# Fitting a minibinder to a hydrogenase maturation protease

A binder at this site has to cover greasy side chains while accommodating charges of both signs right beside them. The surface, made of helices and glycine-containing loops, belongs to a hydrogenase maturation protease from Geobacteraceae, and a 78-residue minibinder meets it with two helices.

Target sequence: MTAGTVIIGMGNPLLSDDGVGIAVAHAVAERLQRTMKLTVTELHTGGIRLMEAMAGFKRAVVVDAMLSGAAPGTLLQFDPADFVTTKNTFSSHDTDFATAYDLGRMAGVSLPEQVSFWGIEAREFDLFGEQFTDEVAAAVPGAVDRIIAQLVAWEGEA

Starting binder: DKKKHYRKILQVLLAIDDINNVSDEKIDELAKFVLKILKKGEPGVYEFKNFRFILNKDGFLTRVEYKNDKKSLIFDIE

The predicted pose of the binder on its target:
């Protein structure tokens, strides 16, 4: 039997909005732990370590802060096909992961069948602070709801 | 087989990352370089920063060498 679903919150909770992915991941896990098999993990680094963190799970959701020029609090979603084949430049973590995913696949690592990446546009990421900016804080409930909807949809497809 | 070879390469990259433990960006740049030369598949010696990568006649990575002023490491693969 597969190991279920992992939700991976990325970032640094001490750097203002750079902690938003971690906060969202925990909020999702808190709301869903009694209704589905869900593991929550925190990472500060992407690439090969991110690929390893999802190894052995059937499904993975990754939540991270972004700096792409969109309005702070904007939520974006990608799936594995878009992520692997796209050369988009709104996150250096995306290009590192594409390489790591390829390497893992070639190495026979048991990677999830369904992977979804979620980016939340940050306003401040280099300032020490545990609080989010107003725009990013306001976006958290909606991001949590949309990620939960994705996870529920995946369970319904079984 | 090729999966076993790539698995050993992944293990070597992770071992290098554990030793340096400075930045994922550094190890992920190394991974990008390694994947690039393996996809090309031409035998030879390839250099990236303080690393040397030795591909044999079959295009397999057989050795990774690292050397700076203080440290020298060799990883033999198969």
């Amino acid at each position: 039997m597969t190991a279920g679903t992992v939700i991976i919150g990325m970032g640094n909770p001490l750097l203002s909005d750079d902690g938003v992915g971690i906060a969202v991941a925990h909020a999702v896990a808190e709301r869903l732990q009694r209704t589905m098999k869900l593991t929550v993990t925190e990472l500060h680094t992407g690439g090969i370590r991110l690929m390893e963190a999802m190894a052995g799970f059937k499904r993975a959701v990754v939540v991270d802060a972004m700096l792409s020029g969109a309005a702070p609090g904007t939520l974006l979603q990608f799936d594995p096909a878009d992520f692997v084949t796209t050369k988009n430049t709104f996150s250096s973590h995306d290009t590192d992961f594409a390489t790591a995913y390829d390497l893992g696949r070639m190495a026979g690592v048991s990677l999830p069948e369904q992977v979804s990446f979620w980016g939340i546009e940050a306003r401040e990421f280099d300032l020490f602070g545990e609080q989010f900016t107003d725009e990013v804080a306001a976006a958290v409930p909606g991001a949590v709801d949309r990620i939960i909807a994705q996870l529920v949809a995946w369970e319904g497809e079984a | 087989d090729k999966k076993k070879h790539y698995r050993k390469i992944l293990q070597v990259l992770l071992a290098i990352d554990d030793i340096n433990n400075v930045s994922d960006e550094k190890i992920d740049e190394l991974a990008k370089f390694v994947l690039k030369i393996l996809k090309k598949g031409e035998p030879g010696v390839y250099e990236f920063k303080n690393f040397r990568f030795i591909l044999n006649k079959d295009g397999f990575l057989t050795r990774v060498e690292y050397k700076n002023d203080k440290k020298s490491l060799i990883f033999d693969i198969e």

All structures here are models, and every effect on binding is an estimate that no experiment has checked. Each design is built on and compared with the template, the best design up to that point. Substitutions are always in the binder.

## L10->R + K32->Y

L10, on the first helix, rests against target M51 and L103, while K32, on the second, contacts T99 and forms a salt bridge with target D96. The pair of substitutions is predicted to weaken binding greatly, and no reliable complex emerges. Burying a charge and giving up a salt bridge are both plausible causes.

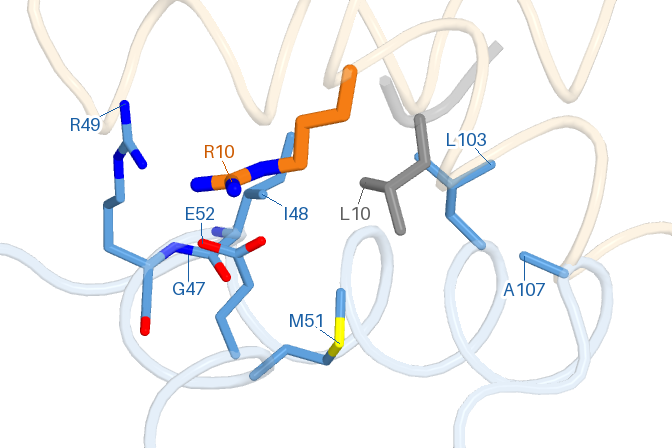
L10->R overlaid on the template's pose near target M51 and L103, with the old side chain gray, the new one orange and target residues blue. Throughout, dashed lines are the polar contacts of just the one model drawn; the description keeps to bonds found in a majority of the models.

## R7->S + L13->R

In the first helix, R7 hydrogen-bonds to the backbone of target A107, and L13 grazes I48 and L103. By the model, this design is far less likely to bind, and its placement is uncertain. Serine may be too short to reach, or arginine too polar for its neighbors.

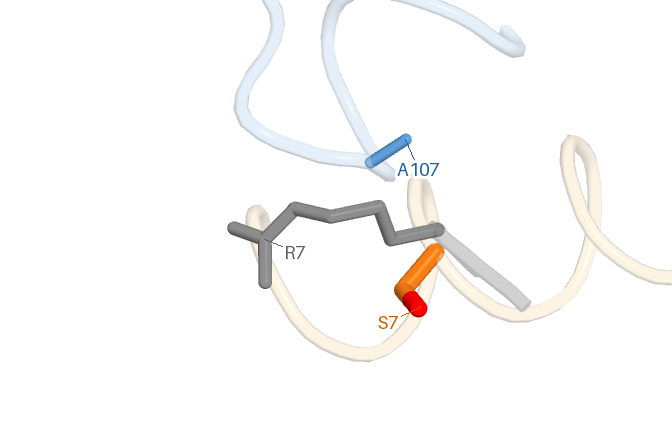
R7->S overlaid on the template's pose beside target A107.

## D17->E

D17, further along the first helix, makes a salt bridge with target R49. The predicted effect is strongly negative, with no trustworthy docking. Since the charge is unchanged, the extra methylene presumably spoils the geometry.

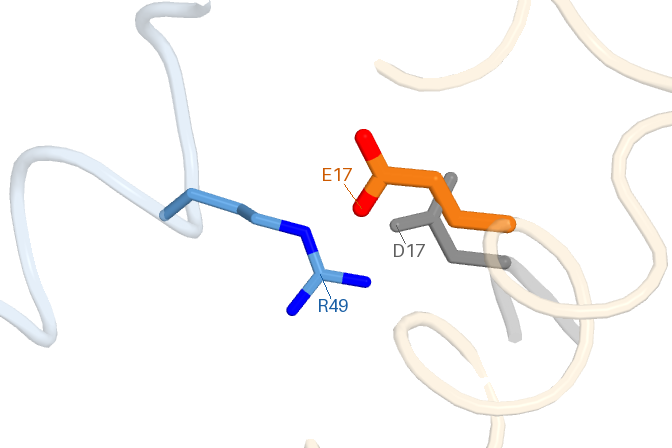
D17->E beside target R49.

## L10->T + D24->S

L10 covers target M51 and L103, whereas D24, on the second helix, has no lasting contact. These changes are predicted to destabilize the complex severely, leaving the binder's position unresolved. A small, polar threonine probably fills leucine's space poorly, though the serine could contribute.

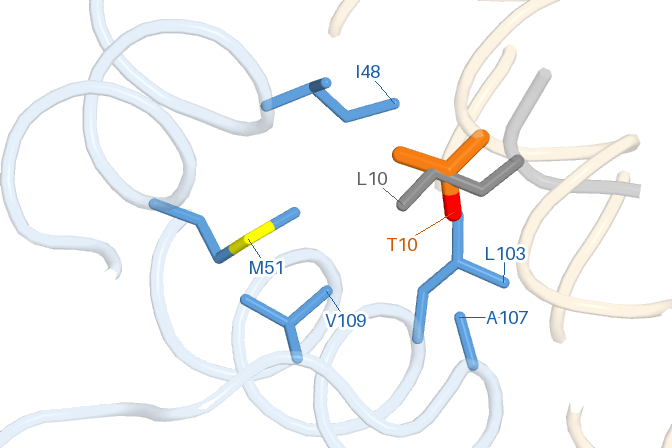
L10->T among target I48, M51, L103 and A107.

## Y6->F + D17->L

Y6 lies on target L103, M106 and A107, and D17 pairs with R49. Binding is predicted to be badly impaired, and the model settles on no clear arrangement. Losing the salt bridge seems a bigger change than losing a hydroxyl, but the two are not separated.

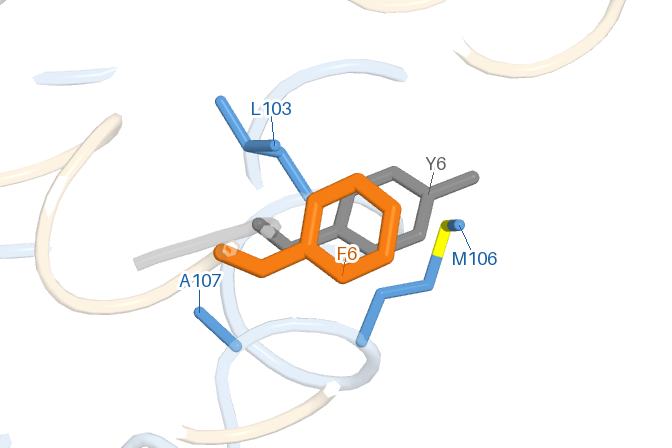
Y6->F near target L103, M106 and A107.

## K3->R + L35->N

K3, near the start of the first helix, touches target A107 and G108, while L35, on the second, meets M106. The model makes this design much less likely to bind and cannot place it reliably. Asparagine is a poor partner for methionine and a weak helix former, making it the likelier suspect.

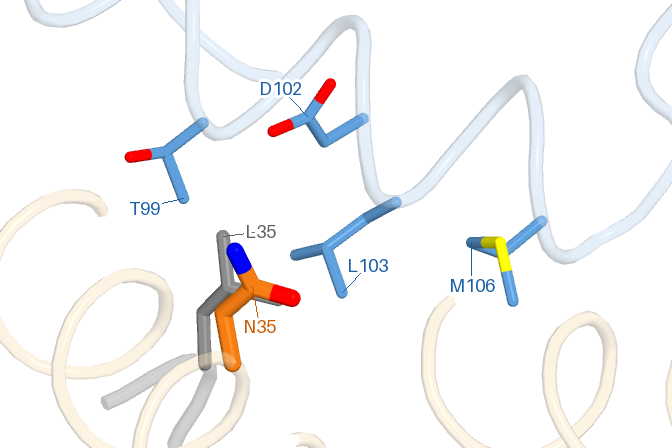
L35->N facing target T99, D102, L103 and M106.

## R7->K + D18->E

R7 bonds to the target's A107 backbone, and D18, on the same helix, is salt-bridged to R49. Although both charges survive, the predicted effect is sharply negative. No dependable interface remains to inspect, but reach and hydrogen-bond geometry may matter as well as charge.

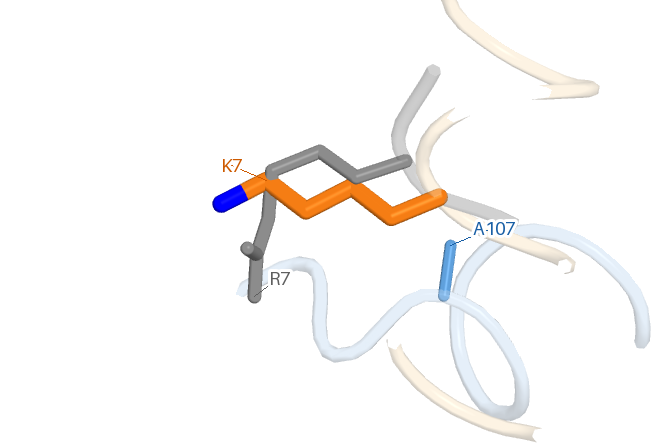
R7->K beside target A107.

## K2->L + I27->R

K2 makes no persistent contact, and I27, on the second helix, only brushes target I48. Together the substitutions are predicted to weaken binding drastically, with no convincing complex. The old contacts explain little, though arginine may sit badly next to I48.

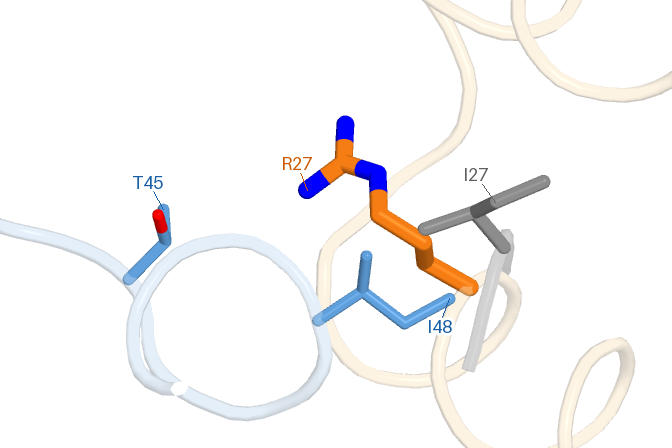
I27->R overlaid on the template's pose near target T45 and I48.

## K3->Q + D17->R

K3 leans on target A107 and G108, and D17 pairs with R49. This design is predicted to strengthen binding and becomes the template.

Q3 keeps the same neighbors. R17 lies along target R49, despite their like charges, and forms a salt bridge with E52. Binder R7 and L10 gain packing against A107, and D24 against R49, while Y6 leaves L103 and L14 leaves I48 and E52. The new salt bridge is an attractive explanation, but Q3 may share the credit.

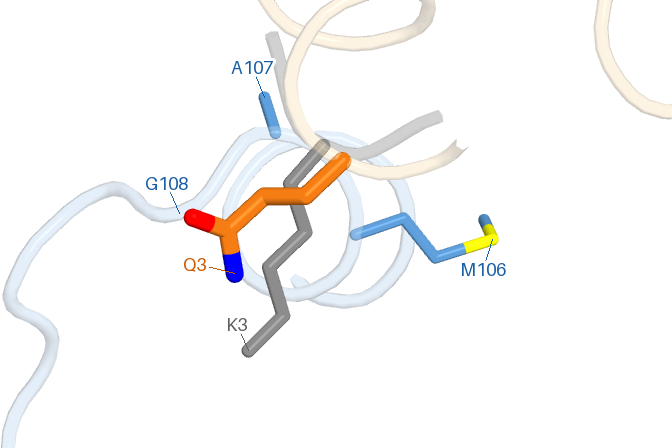
K3->Q near target M106, A107 and G108.

## L10->I

L10 now nestles among target M51, L103 and A107. Its isomer is predicted to impair binding severely, and the docking becomes unreliable. Isoleucine is just as greasy but branches nearer the backbone, which suggests that this spot selects for shape.

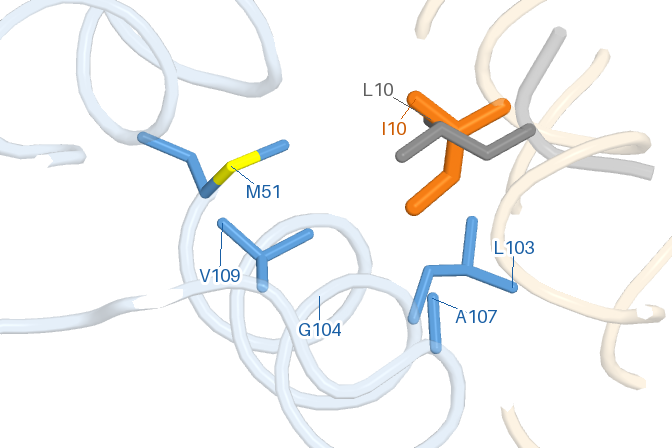
L10->I among target M51, L103, A107 and V109.

## R17->Y + I27->L

R17 runs beside target R49 to reach E52, and I27 now presses against I48. The complex is predicted to be greatly destabilized, with no well-defined binding mode. Tyrosine cannot make the salt bridge, and leucine may also fit I48 differently.

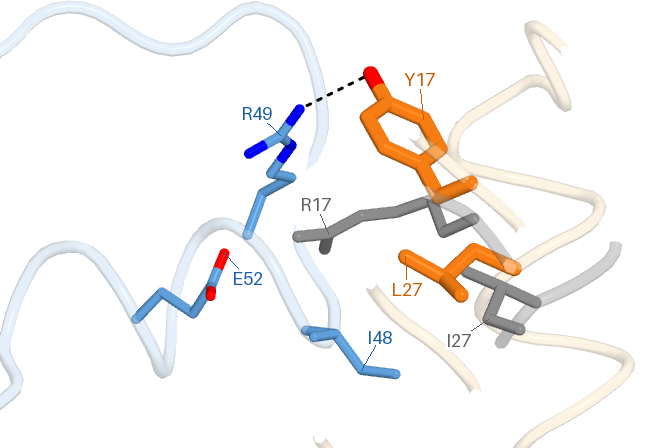
R17->Y + I27->L near target I48, R49 and E52.

## D18->I + D28->E

D18 now only skims target R49. D28, on the second helix, sits against G47 and hydrogen-bonds to the I48 backbone. The result is much less likely to bind, by the model, which finds no secure placement. Glutamate may overshoot that backbone, although the isoleucine cannot be excluded.

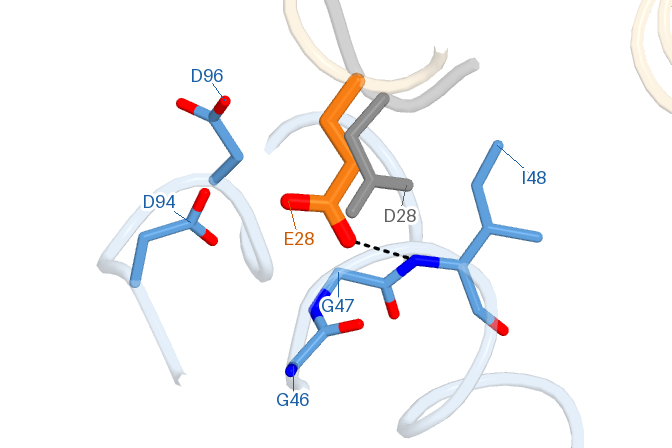
D28->E near target G46, G47, I48 and D96.

## Y6->E + L35->M

Y6 covers target M106 and A107, while L35 contacts T99, L103 and M106. The predicted effect is negative. M35 keeps leucine's partners and adds D102, but E6 retains only M106. Trading an aromatic ring for a carboxylate on a nonpolar patch is the probable cost.

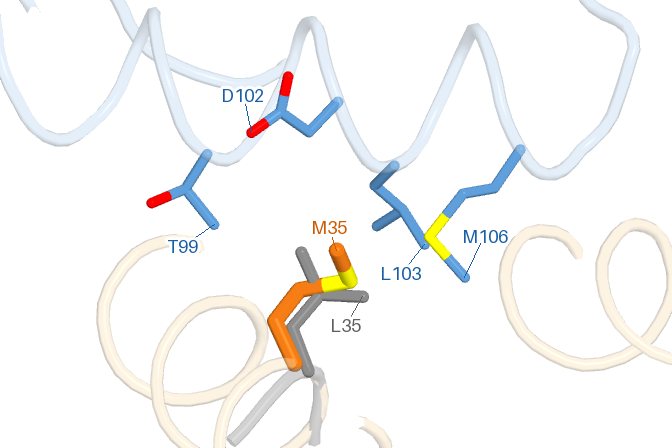
L35->M beside target T99, D102, L103 and M106.

## R17->L

R17 contacts target R49 and pairs with E52. Leucine alone is predicted to weaken binding greatly, and the model loses any firm docking. A purely hydrophobic side chain apparently cannot serve between these charged residues.

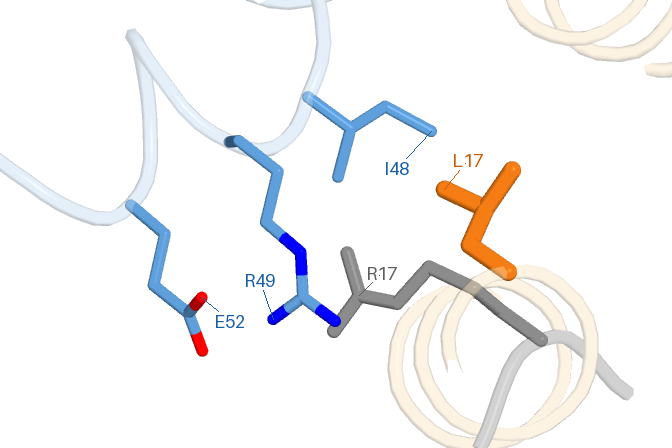
R17->L near target I48, R49 and E52.

## D28->N + Y66->W

D28 touches target G47 and bonds to the I48 backbone, while Y66, on the third strand, makes no sustained contact. The changes are predicted to stabilize the complex, and both enter the template.

N28 preserves the hydrogen bond and rests against target D96, and W66 stays off the interface. Binder K39 gains a salt bridge to D102 and Y6 regains L103, while packing is lost between R7 and A107, I27 and I48, and L35 and L103. A neutral amide plausibly avoids repulsion from D96, though an indirect effect of W66 remains possible.

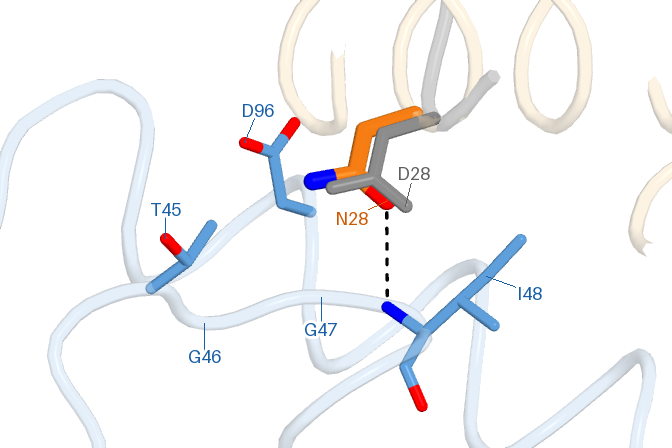
D28->N near target G46, G47, I48 and D96.

## D18->R + K32->E

D18 is marginally in touch with target R49. K32 lies across T95, D96 and T99, with a hydrogen bond to T95 and a salt bridge to D96. Swapping both charges is predicted to impair binding.

R18 finds no stable partner, and E32 puts an acid beside target D96, the most likely penalty. Binder L35 recovers L103, but Y6 loses it and the K39 salt bridge disappears.

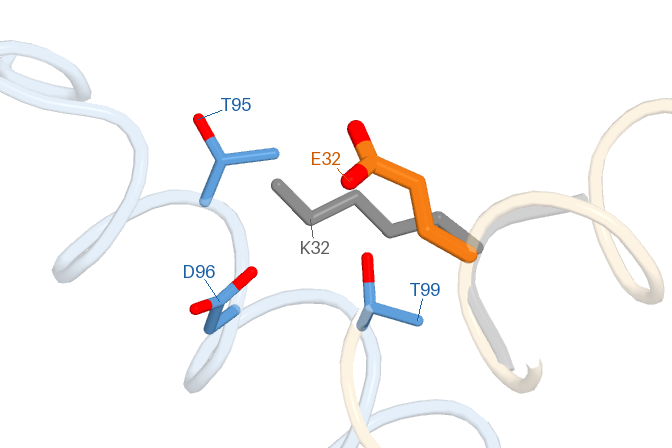
K32->E beside target T95, D96 and T99.

## L35->M

In the current template, L35 contacts target T99 and M106. With methionine, the design is more likely to bind, by the model, and it becomes the template.

M35 spans target T99, D102 and L103 and gives up M106. Binder R7 returns to A107, while Y6 slips off L103. The flexible, unbranched chain probably follows this helix surface better. That also points to E6 as the liability in the earlier pairing, although the template differed.

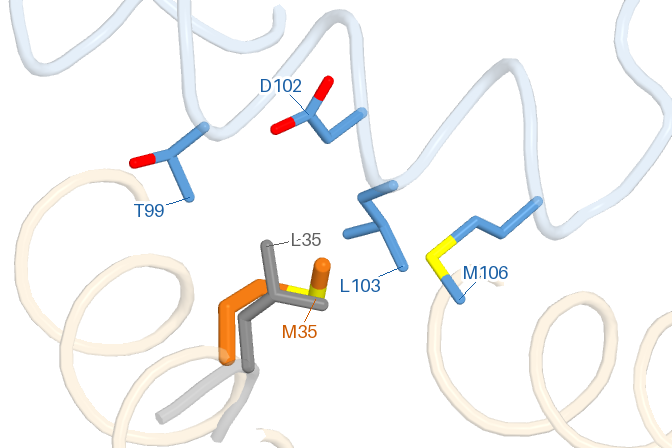
L35->M against target T99, D102, L103 and M106.

## L10->M + R17->K

L10 sits among target M51, L103 and A107, and R17 reaches past R49 to E52. The predicted effect is large and negative.

M10 keeps target L103 and picks up V109 but loses M51 and A107. K17 holds no consistent contact, and binder D24 gains a hydrogen bond to T45. Either substitution could be responsible, since both abandon established partners.

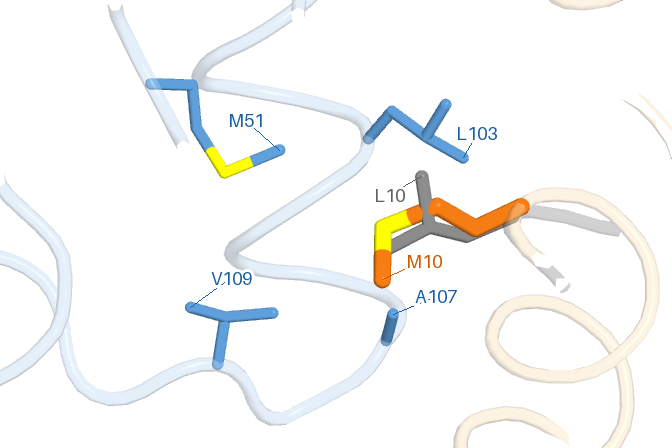
L10->M among target M51, L103, A107 and V109.

## The final design

The best design carries K3->Q + D17->R + D28->N + L35->M + Y66->W. It is predicted to bind far more strongly than the starting binder, and its interface is modeled with confidence.

Final binder: DKQKHYRKILQVLLAIRDINNVSDEKINELAKFVMKILKKGEPGVYEFKNFRFILNKDGFLTRVEWKNDKKSLIFDIE

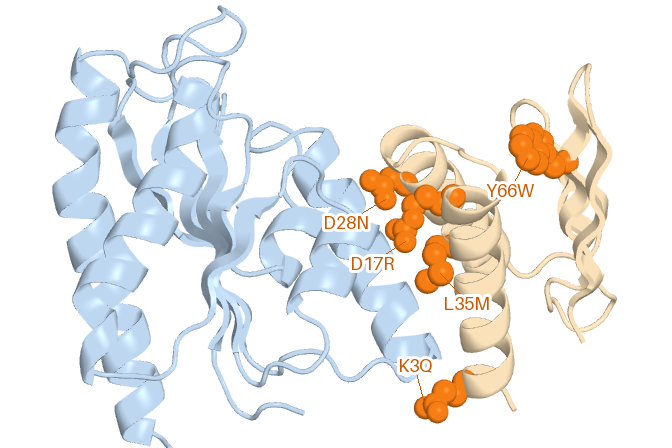
The whole final complex, with the target pale blue, the binder pale orange and side chains that differ from the start as orange spheres.

## What this target wants

On the first helix, the predictions favor leucine at binder position 10, fitted among target M51, L103 and A107. Even isoleucine fares badly there. Y6 covers M106 and A107, with Q3 and R7 also against A107, and keeping the tyrosine and arginine looks prudent, although neither is changed alone. At position 17 the favored residue is arginine, which reaches target E52, while binder D24 forms a salt bridge with R49 in the final model.

On the second helix, the models favor a short, neutral hydrogen-bonding residue at 28 for the target's G46 and I48 backbone, lysine at 32 for D96, and methionine at 35 across T99, D102 and L103. The support for M35 is the cleanest, since N28, like R17, arrives with another substitution.

The predictions argue against acids facing target D96, polar or charged replacements on the hydrophobic patch, and leucine at 17. They also warn against trusting conservative substitutions, because on this surface length and branching appear to matter as much as chemical class.